Target, a eukaryotic cupin type-2 domain-containing protein: MLRPFQSRPLATNGHKLREDGSRPRPVPTAALKVEKWDERRDGSLSKASVAEKLRKQGYTTNFYTFNPGTVFPDHSHQCHKKDSIVSGRMLFRMKGEEIVLQPGDMLEVPKGATHYAAVVGADPVVFVDASKK

Starting design, a 63-residue minibinder: MTIKEVKEKAAFLAKSDPDPDGNPVYLYAIKKEDGSYDYYLIEYNKKTGKYSLRKLKSPPDIV

Predicted complex (target, then binder):
Amino acid sequence: MLRPFQSRPLATNGHKLREDGSRPRPVPTAALKVEKWDERRDGSLSKASVAEKLRKQGYTTNFYTFNPGTVFPDHSHQCHKKDSIVSGRMLFRMKGEEIVLQPGDMLEVPKGATHYAAVVGADPVVFVDASKK
Amino acid sequence: MTIKEVKEKAAFLAKSDPDPDGNPVYLYAIKKEDGSYDYYLIEYNKKTGKYSLRKLKSPPDIV
């Protein structure tokens, strides 16, 4: 049976029982809303296609290139953001979770949510700052 | 600090894509001994015809 593409922000990794059957501590990845890129739905990954997908979702976008070694210590914004990666890798820490965003990943950052971000590895990150009220 | 001093002393972190008039924004930072950062934004002011420098004590509204 085929479901050719789905964006599954957190469904596959967010809900597991421990080996002993006890209720898990809150699974930190269940608190993070990460959308994956699906080329059948979204087209070939590029700056243009990322911007178009975000624009259709109501976001205003600005592109940045971050150099290796870039760190943004814990901070928050007064707007809802969808931090999106076109190329490179970027670590985010939010709500007690860490995730490394890959090309095509989009992380929802709610208004007021404290988060940390850092470029991972030796490659620059092409990043989309997407925001809406 | 001046823009010259920032370019000489701070680490270059990021560059935006250019605005419609072809002008990017540049981000620099200095890591202090206590582990905190001072950030410096350099951007073109169309009304003055000059680049301006703005110092920030916290990460800019980018990420």

The site centres on a target strand, F63 to F66, and the loop that follows it. The binder's first strand pairs with this stretch backbone to backbone, and binder D17 forms a salt bridge with target K47 at one end. The binder's C-terminal tail lies against target F72, H75 and H77, with its last residue, V63, among target F66, F72, M90, F92 and F127. Every structure and every effect on binding here is computed, and none is measured. Mutations always refer to the binder, and the starting design is the first running best.

Trial 1 combines A14K, D17Y and L27T. A14, in the first strand, rests on target F66, and L27, in the second, rests on target F72. D17, in the loop just past the first strand, pairs its backbone with target F63, leans on that residue and bridges to K47. Predicted affinity is flagged as sharply down. The variant has no reliable placement on the target. Losing the salt bridge, crowding F66 and withdrawing a hydrophobic contact are all plausible causes, and this trial cannot separate them.

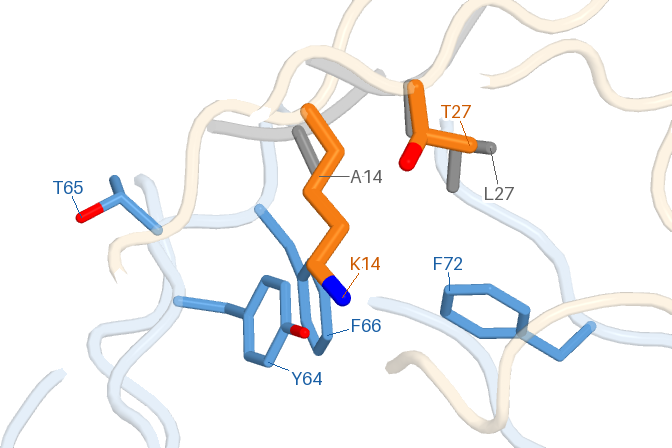
A14K and L27T, laid onto the earlier design's pose near target Y64, T65, F66 and F72, with old side chains in gray, new ones in orange and target residues in blue. Throughout, dashed lines are the polar contacts of just the one model drawn; the text follows the consensus of the predictions, so the two can differ.

Trial 2 is K15Y. K15, in the first strand, touches the target only through backbone hydrogen bonding with T65. The variant gives a large predicted loss of affinity. Y15 keeps the backbone pairing and adds side-chain contact with target T65, so the contacts do not explain the loss.

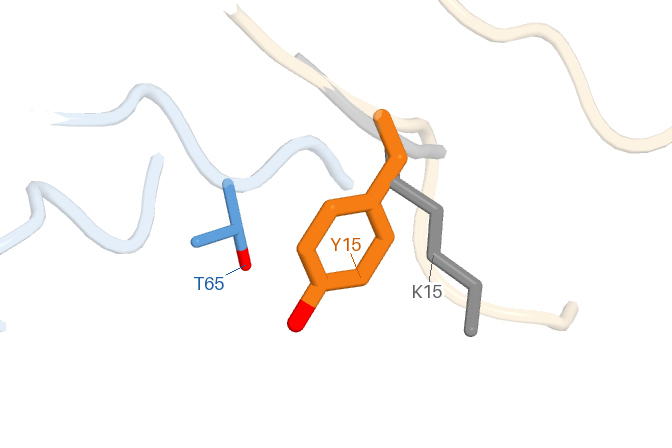
K15Y beside target T65.

Trial 3 combines D17E, P59A and I62H. D17 holds target K47 and F63. In the tail, P59 lies against target F72 and H75, and I62 against target Y64 and F66. In the prediction, the set appears to impair binding severely. No dependable pose emerges. Glutamate keeps the charge but lengthens the side chain, alanine offers less surface, and histidine brings polar atoms into an aromatic patch. Any of these could contribute.

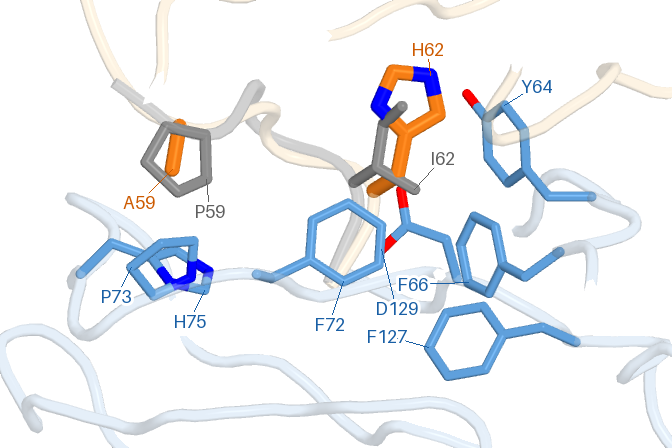
I62H and P59A, with target Y64, F66, F72 and H75 among the residues drawn.

Trial 4 is S16L. S16, at the end of the first strand, sits against target Y64. The mutation may render the binder far less potent than the running best, going by the prediction. The complex no longer settles into a clear arrangement. A likely reading is that the paired backbones leave too little room here for leucine.

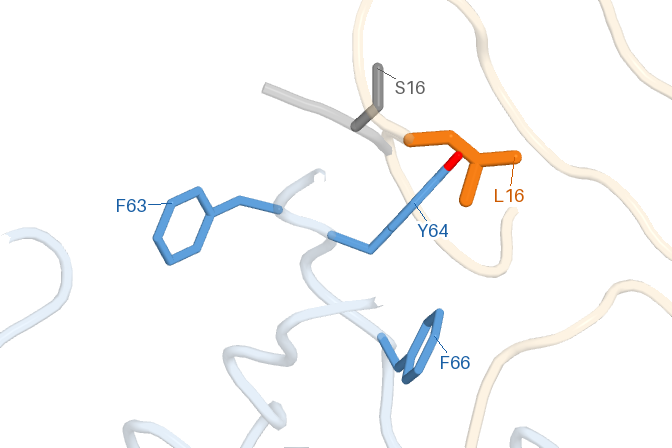
S16L laid onto the earlier design's pose, near target F63, Y64 and F66.

Trial 5 is Y26F. Y26 is in the second strand and has no lasting contact with the target. Against the running best, Y26F is predicted to leave binding essentially unchanged. F26 also stays clear of the target, so the lost hydroxyl probably has no role at the interface. The mutation is not kept.

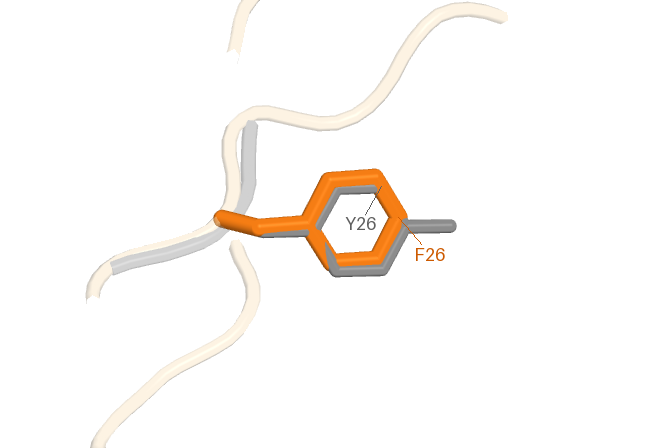
Y26F, with no target residue close enough to be drawn.

Trial 6 combines L13F, A14L and D61N. L13, in the first strand, pairs its backbone with target N67 and both hydrogen-bonds to and rests on T70. A14 touches target F66. D61, in the tail, hydrogen-bonds to and lies against target H77 and forms a salt bridge with K81. The expected effect on affinity is strongly detrimental. The binder's position becomes uncertain. Larger side chains at neighbouring strand positions may obstruct the pairing, though the charge at 61 is removed at the same time.

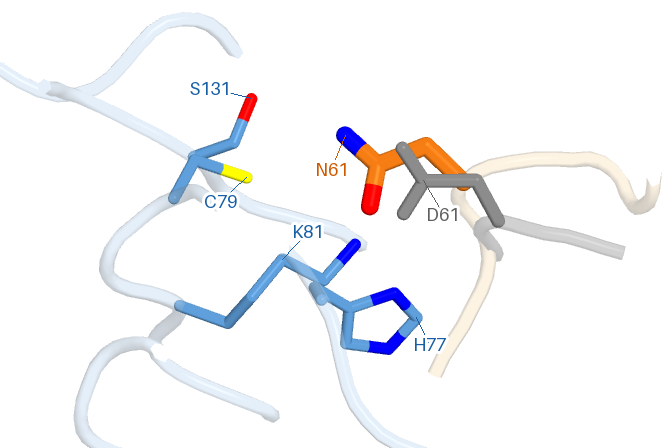
D61N near target H77, C79, K81 and S131.

Trial 7 combines L13A, Y39M and P59T. L13 meets target N67 and T70, Y39 in the third strand hydrogen-bonds to the backbone of target V71, and P59 rests on target F72 and H75. The flag on predicted affinity points steeply down. No convincing complex forms in the model. All three mutations alter contacts with the same target loop, so the cost may be cumulative, but none can be singled out.

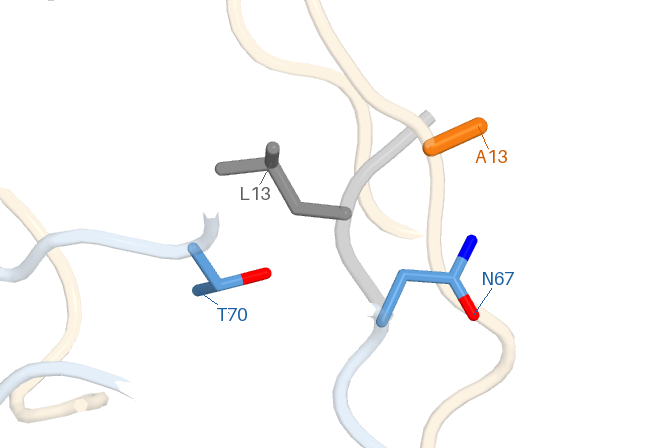
L13A laid onto the earlier design's pose, beside target N67 and T70.

Trial 8 is D17K, at the aspartate that bridges to target K47 and pairs with F63. The variant shows a large loss in predicted affinity. It has no well-defined pose. With only one residue changed, the inference is more direct: an attraction to K47 becomes a repulsion, which probably loosens this end of the strand pairing.

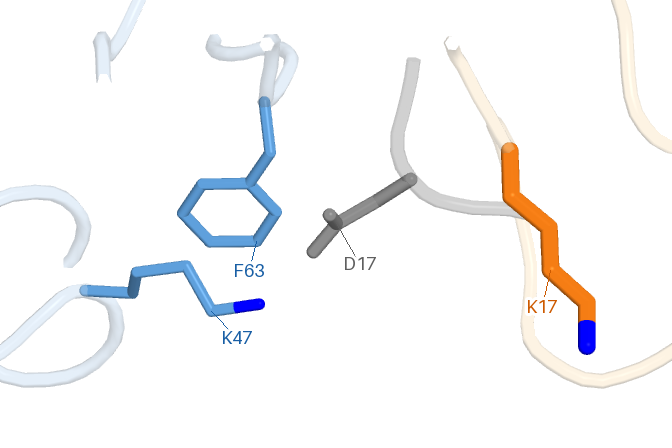
D17K near target K47 and F63.

Trial 9 is P59V, at the tail proline that lies on target F72 and H75. P59V appears to improve predicted binding to the target. V59 keeps those contacts and also reaches target P73, while binder D61 stops lying against H77. A branched hydrophobic side chain may cover this patch of rings better, and removing proline may also let the tail backbone adjust. P59V is carried forward, and this variant becomes the running best.

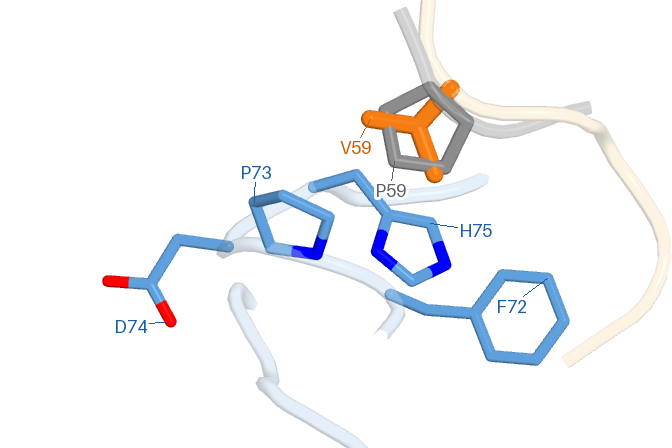
P59V beside target F72, P73, D74 and H75.

Trial 10 is A14N, at the strand alanine that touches target F66. By the prediction, A14N may leave the binder much less potent than the running best. The model cannot place the variant with confidence. Lysine and leucine at 14 also came with a lost pose, though alongside other mutations. The three differ in polarity and are all larger than alanine, which suggests that space is the constraint.

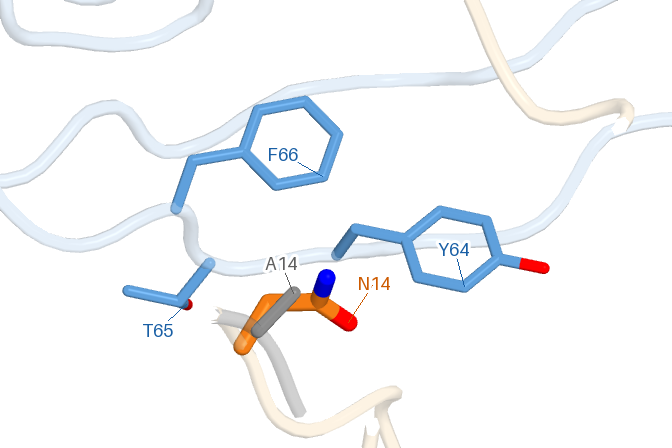
A14N near target Y64, T65 and F66.

Trial 11 is I62F. In the running best, I62 sits against target Y64, F66 and F127. Against that design, I62F is predicted to leave the binder neither better nor poorer. F62 still touches Y64 and F66 but not F127, and the backbone of binder D61 gains a hydrogen bond to target K81. The patch seems to accept another large hydrophobic side chain without rewarding it. I62 stays.

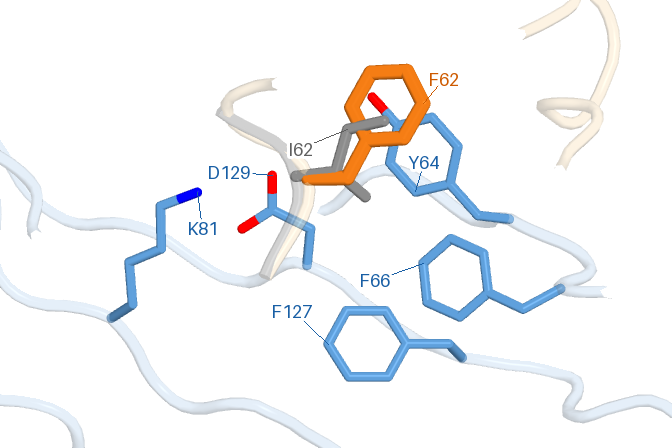
I62F among target Y64, F66, K81, F127 and D129.

Trial 12 combines D19N, I30V and V59P. D19, in a loop, and I30, in the second strand, make no persistent target contact, while V59 covers target F72, P73 and H75. The predicted effect on affinity is heavily detrimental. N19 and V30 remain off the interface, and the restored proline has no stable contact either. Binder L27 loses target F72, while binder I62 picks it up and the backbone of binder V63 hydrogen-bonds to target D129. Undoing P59V is the natural suspect, but proline did make contact in the starting design, so the other two mutations may matter indirectly.

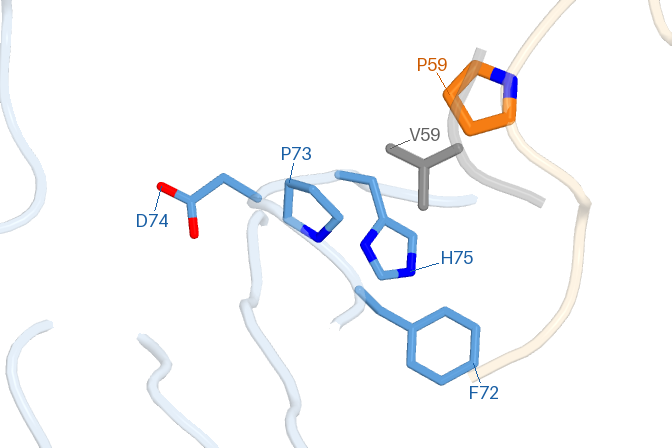
V59P beside target F72, P73, D74 and H75.

Trial 13 is D17W, again at the partner of target K47 and F63. Predicted affinity is flagged as far lower. W17 only grazes F63, and both the salt bridge and the backbone pairing at this position are gone. Binder F12 also loses its backbone hydrogen bond to target N67, while D61 gains one to target K81. Tryptophan brings no repelling charge, so simply losing the small acid, or adding bulk in its place, seems enough to disturb the strand.

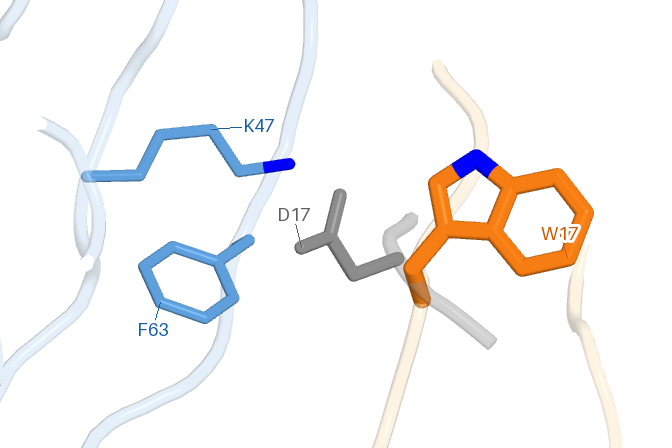
D17W near target K47 and F63.

Trial 14 combines K15N, S16I and D17V. These consecutive residues pair with target T65, rest on Y64, and hold F63 and K47, respectively. The variant yields a large predicted drop in affinity. The pose shifts, with the strand apparently sliding by two residues. N15 takes over the bonds to target N67 and T70, V17 pairs with T65, and I16 lies on Y64, F66 and F72. Binder L13 moves along to target V71 and P73, and A14 to T70. These new contacts do not seem to compensate for the original alignment and its K47 salt bridge.

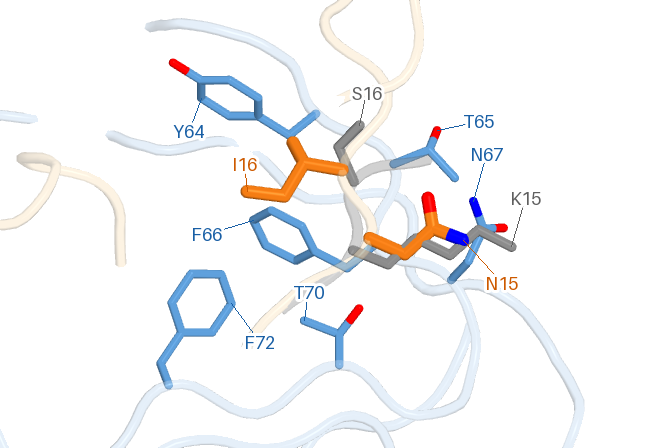
K15N and S16I, with the old binder laid onto the new pose, near target Y64, T65, F66, N67, T70 and F72.

Trial 15 is D61L. In the running best, D61 hydrogen-bonds to target H77 and bridges to K81. D61L appears to have no real effect on predicted binding. Both side-chain interactions disappear, and the backbone of L61 hydrogen-bonds to K81 instead. Unlike the acid at 17, this one seems dispensable, perhaps because its interactions barely repay the cost of shedding water. The mutation is not kept.

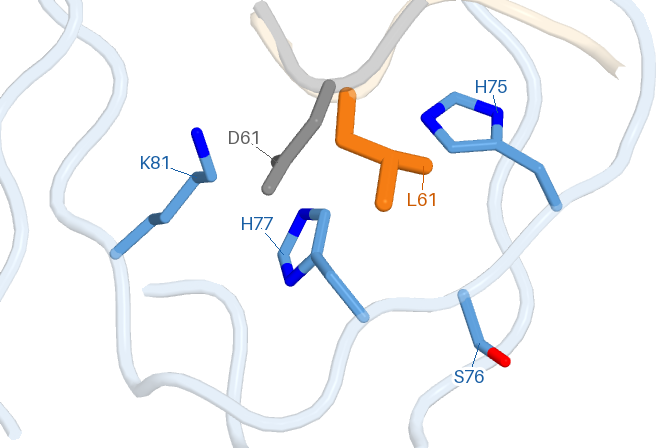
D61L near target H75, S76, H77 and K81.

Trial 16 combines D17W, Y37M and D61H. D17 holds target K47 and F63, Y37 in the third strand rests on target P73, and D61 meets target H77 and K81. The set may make the binder far less potent than the running best, according to the model. No trustworthy pose is found. D17W was very costly alone and could account for the decline, so little is learned about the other two mutations.

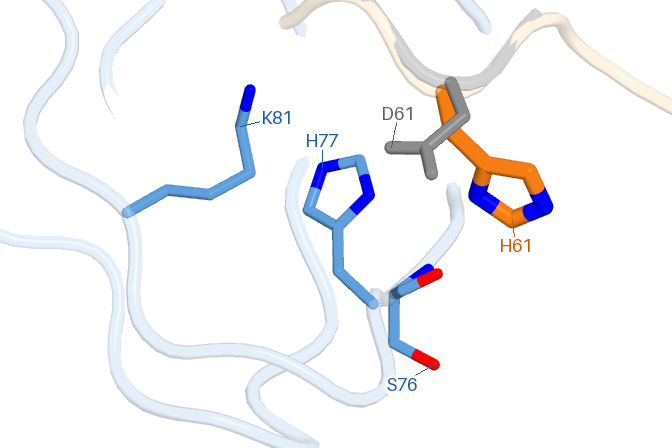
D61H near target S76, H77 and K81.

Trial 17 is I62T, at the isoleucine that touches target Y64, F66 and F127. Against the running best, I62T is predicted to leave a much poorer binder. T62 keeps Y64 and F66 but loses F127. Nearby, binder D61 gains contact with target H77 and a backbone hydrogen bond to K81, and binder V63 touches target A117. Phenylalanine also gave up F127, at no evident cost, so the likelier cause is a smaller, polar side chain among aromatic rings.

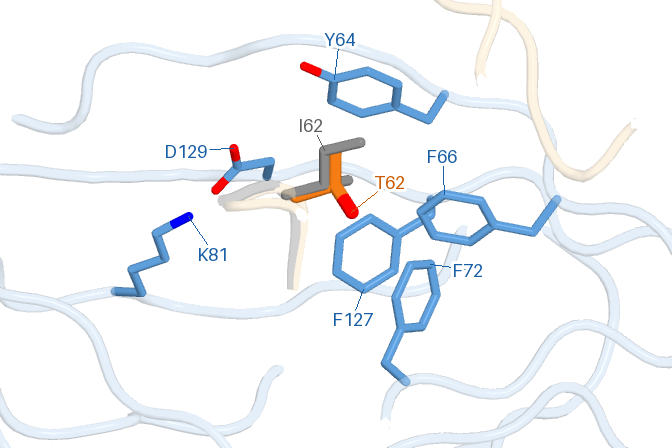
I62T, with target Y64, F66, F72 and F127 among the residues drawn.

Trial 18 combines L13S, K15Y and V59F. L13 bonds through its backbone to target N67 and T70 and rests on T70, K15 pairs with target T65, and V59 covers target F72, P73 and H75. The expected effect on affinity is beneficial. S13 keeps the backbone bonds and adds hydrogen bonding to N67, including through its side chain. Y15 keeps its pairing and lies against T65. F59 covers the same patch as valine, and its backbone hydrogen-bonds to target S7. Binder F12 trades its bond to N67 for contact with target G69, T70 and V71, while binder L27 and P60 leave F72.

A small polar residue plausibly suits the target's N67 turn, and an aromatic ring the F72 patch, but neither is tested alone. K15Y by itself was a large predicted loss, so its effect either depends on its surroundings or is outweighed here. All three mutations are carried forward into the new running best.

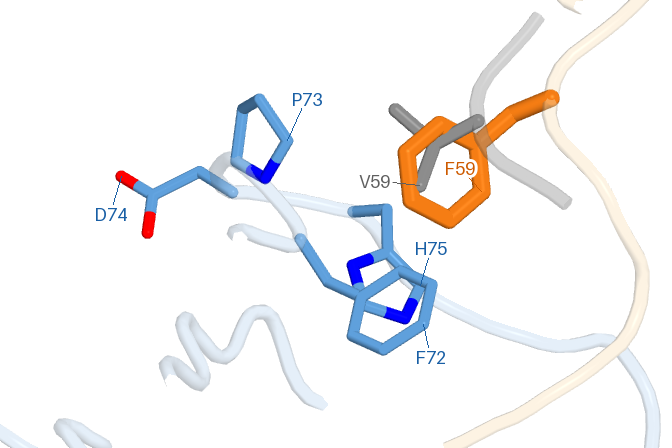
V59F beside target F72, P73, D74 and H75.

Trial 19 is Y39F. In the running best, Y39 only brushes target P73 and no longer shows its earlier hydrogen bond to V71. The predicted affinity flag stays flat. F39 has no consistent target contact, which fits a hydroxyl that was contributing little by this stage. Y39 is retained.

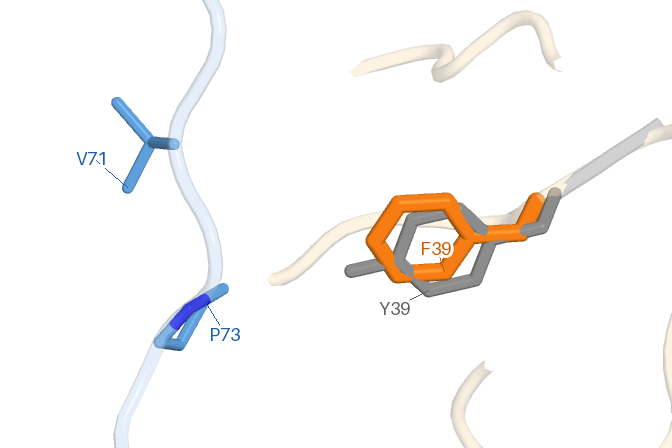
Y39F near target V71 and P73.

The overall best is the design from trial 18, which differs from the start by L13S, K15Y and V59F (originally P59). It is predicted to bind far better than the starting design, and its interface is modelled with confidence.

Final design: MTIKEVKEKAAFSAYSDPDPDGNPVYLYAIKKEDGSYDYYLIEYNKKTGKYSLRKLKSFPDIV

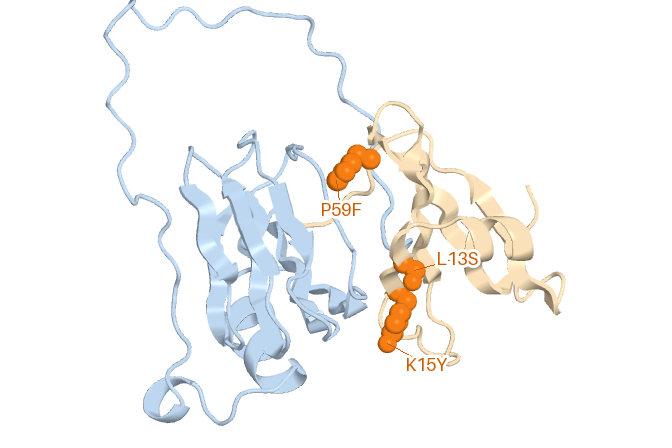
The whole final complex, with the target in pale blue, the binder in pale orange and the side chains that differ from the start as orange spheres.

On this target, the predictions favor a binder strand held in its original alignment, with positions 13, 15 and 17 pairing with target N67, T65 and F63. They favor small side chains at 14 and 16, facing target F66 and Y64, and aspartate at 17 to meet target K47. Serine at 13 and tyrosine at 15 are supported only in combination with F59.

In the tail, the predictions favor valine or phenylalanine over proline at 59, against target F72, P73 and H75, and a large hydrophobic residue at 62, against target Y64 and F66. Binder V63 ends the chain among target F66, F72 and F127, with its backbone bonded to H115 and D129, though it is never varied. The final model also engages the target's N-terminal segment: binder V25, L27, L41, P60 and I62 gather around target F5, and binder E43 bridges to target R3, with the like-charged binder R54 close by. No trial isolates the value of those contacts.

Position 61 tolerates leucine, and the hydroxyls at 26 and 39 appear optional. The predictions argue against added bulk at 14 or 16, a basic or bulky replacement for D17, a small polar residue at 62, and changes that let the strand slide along the target.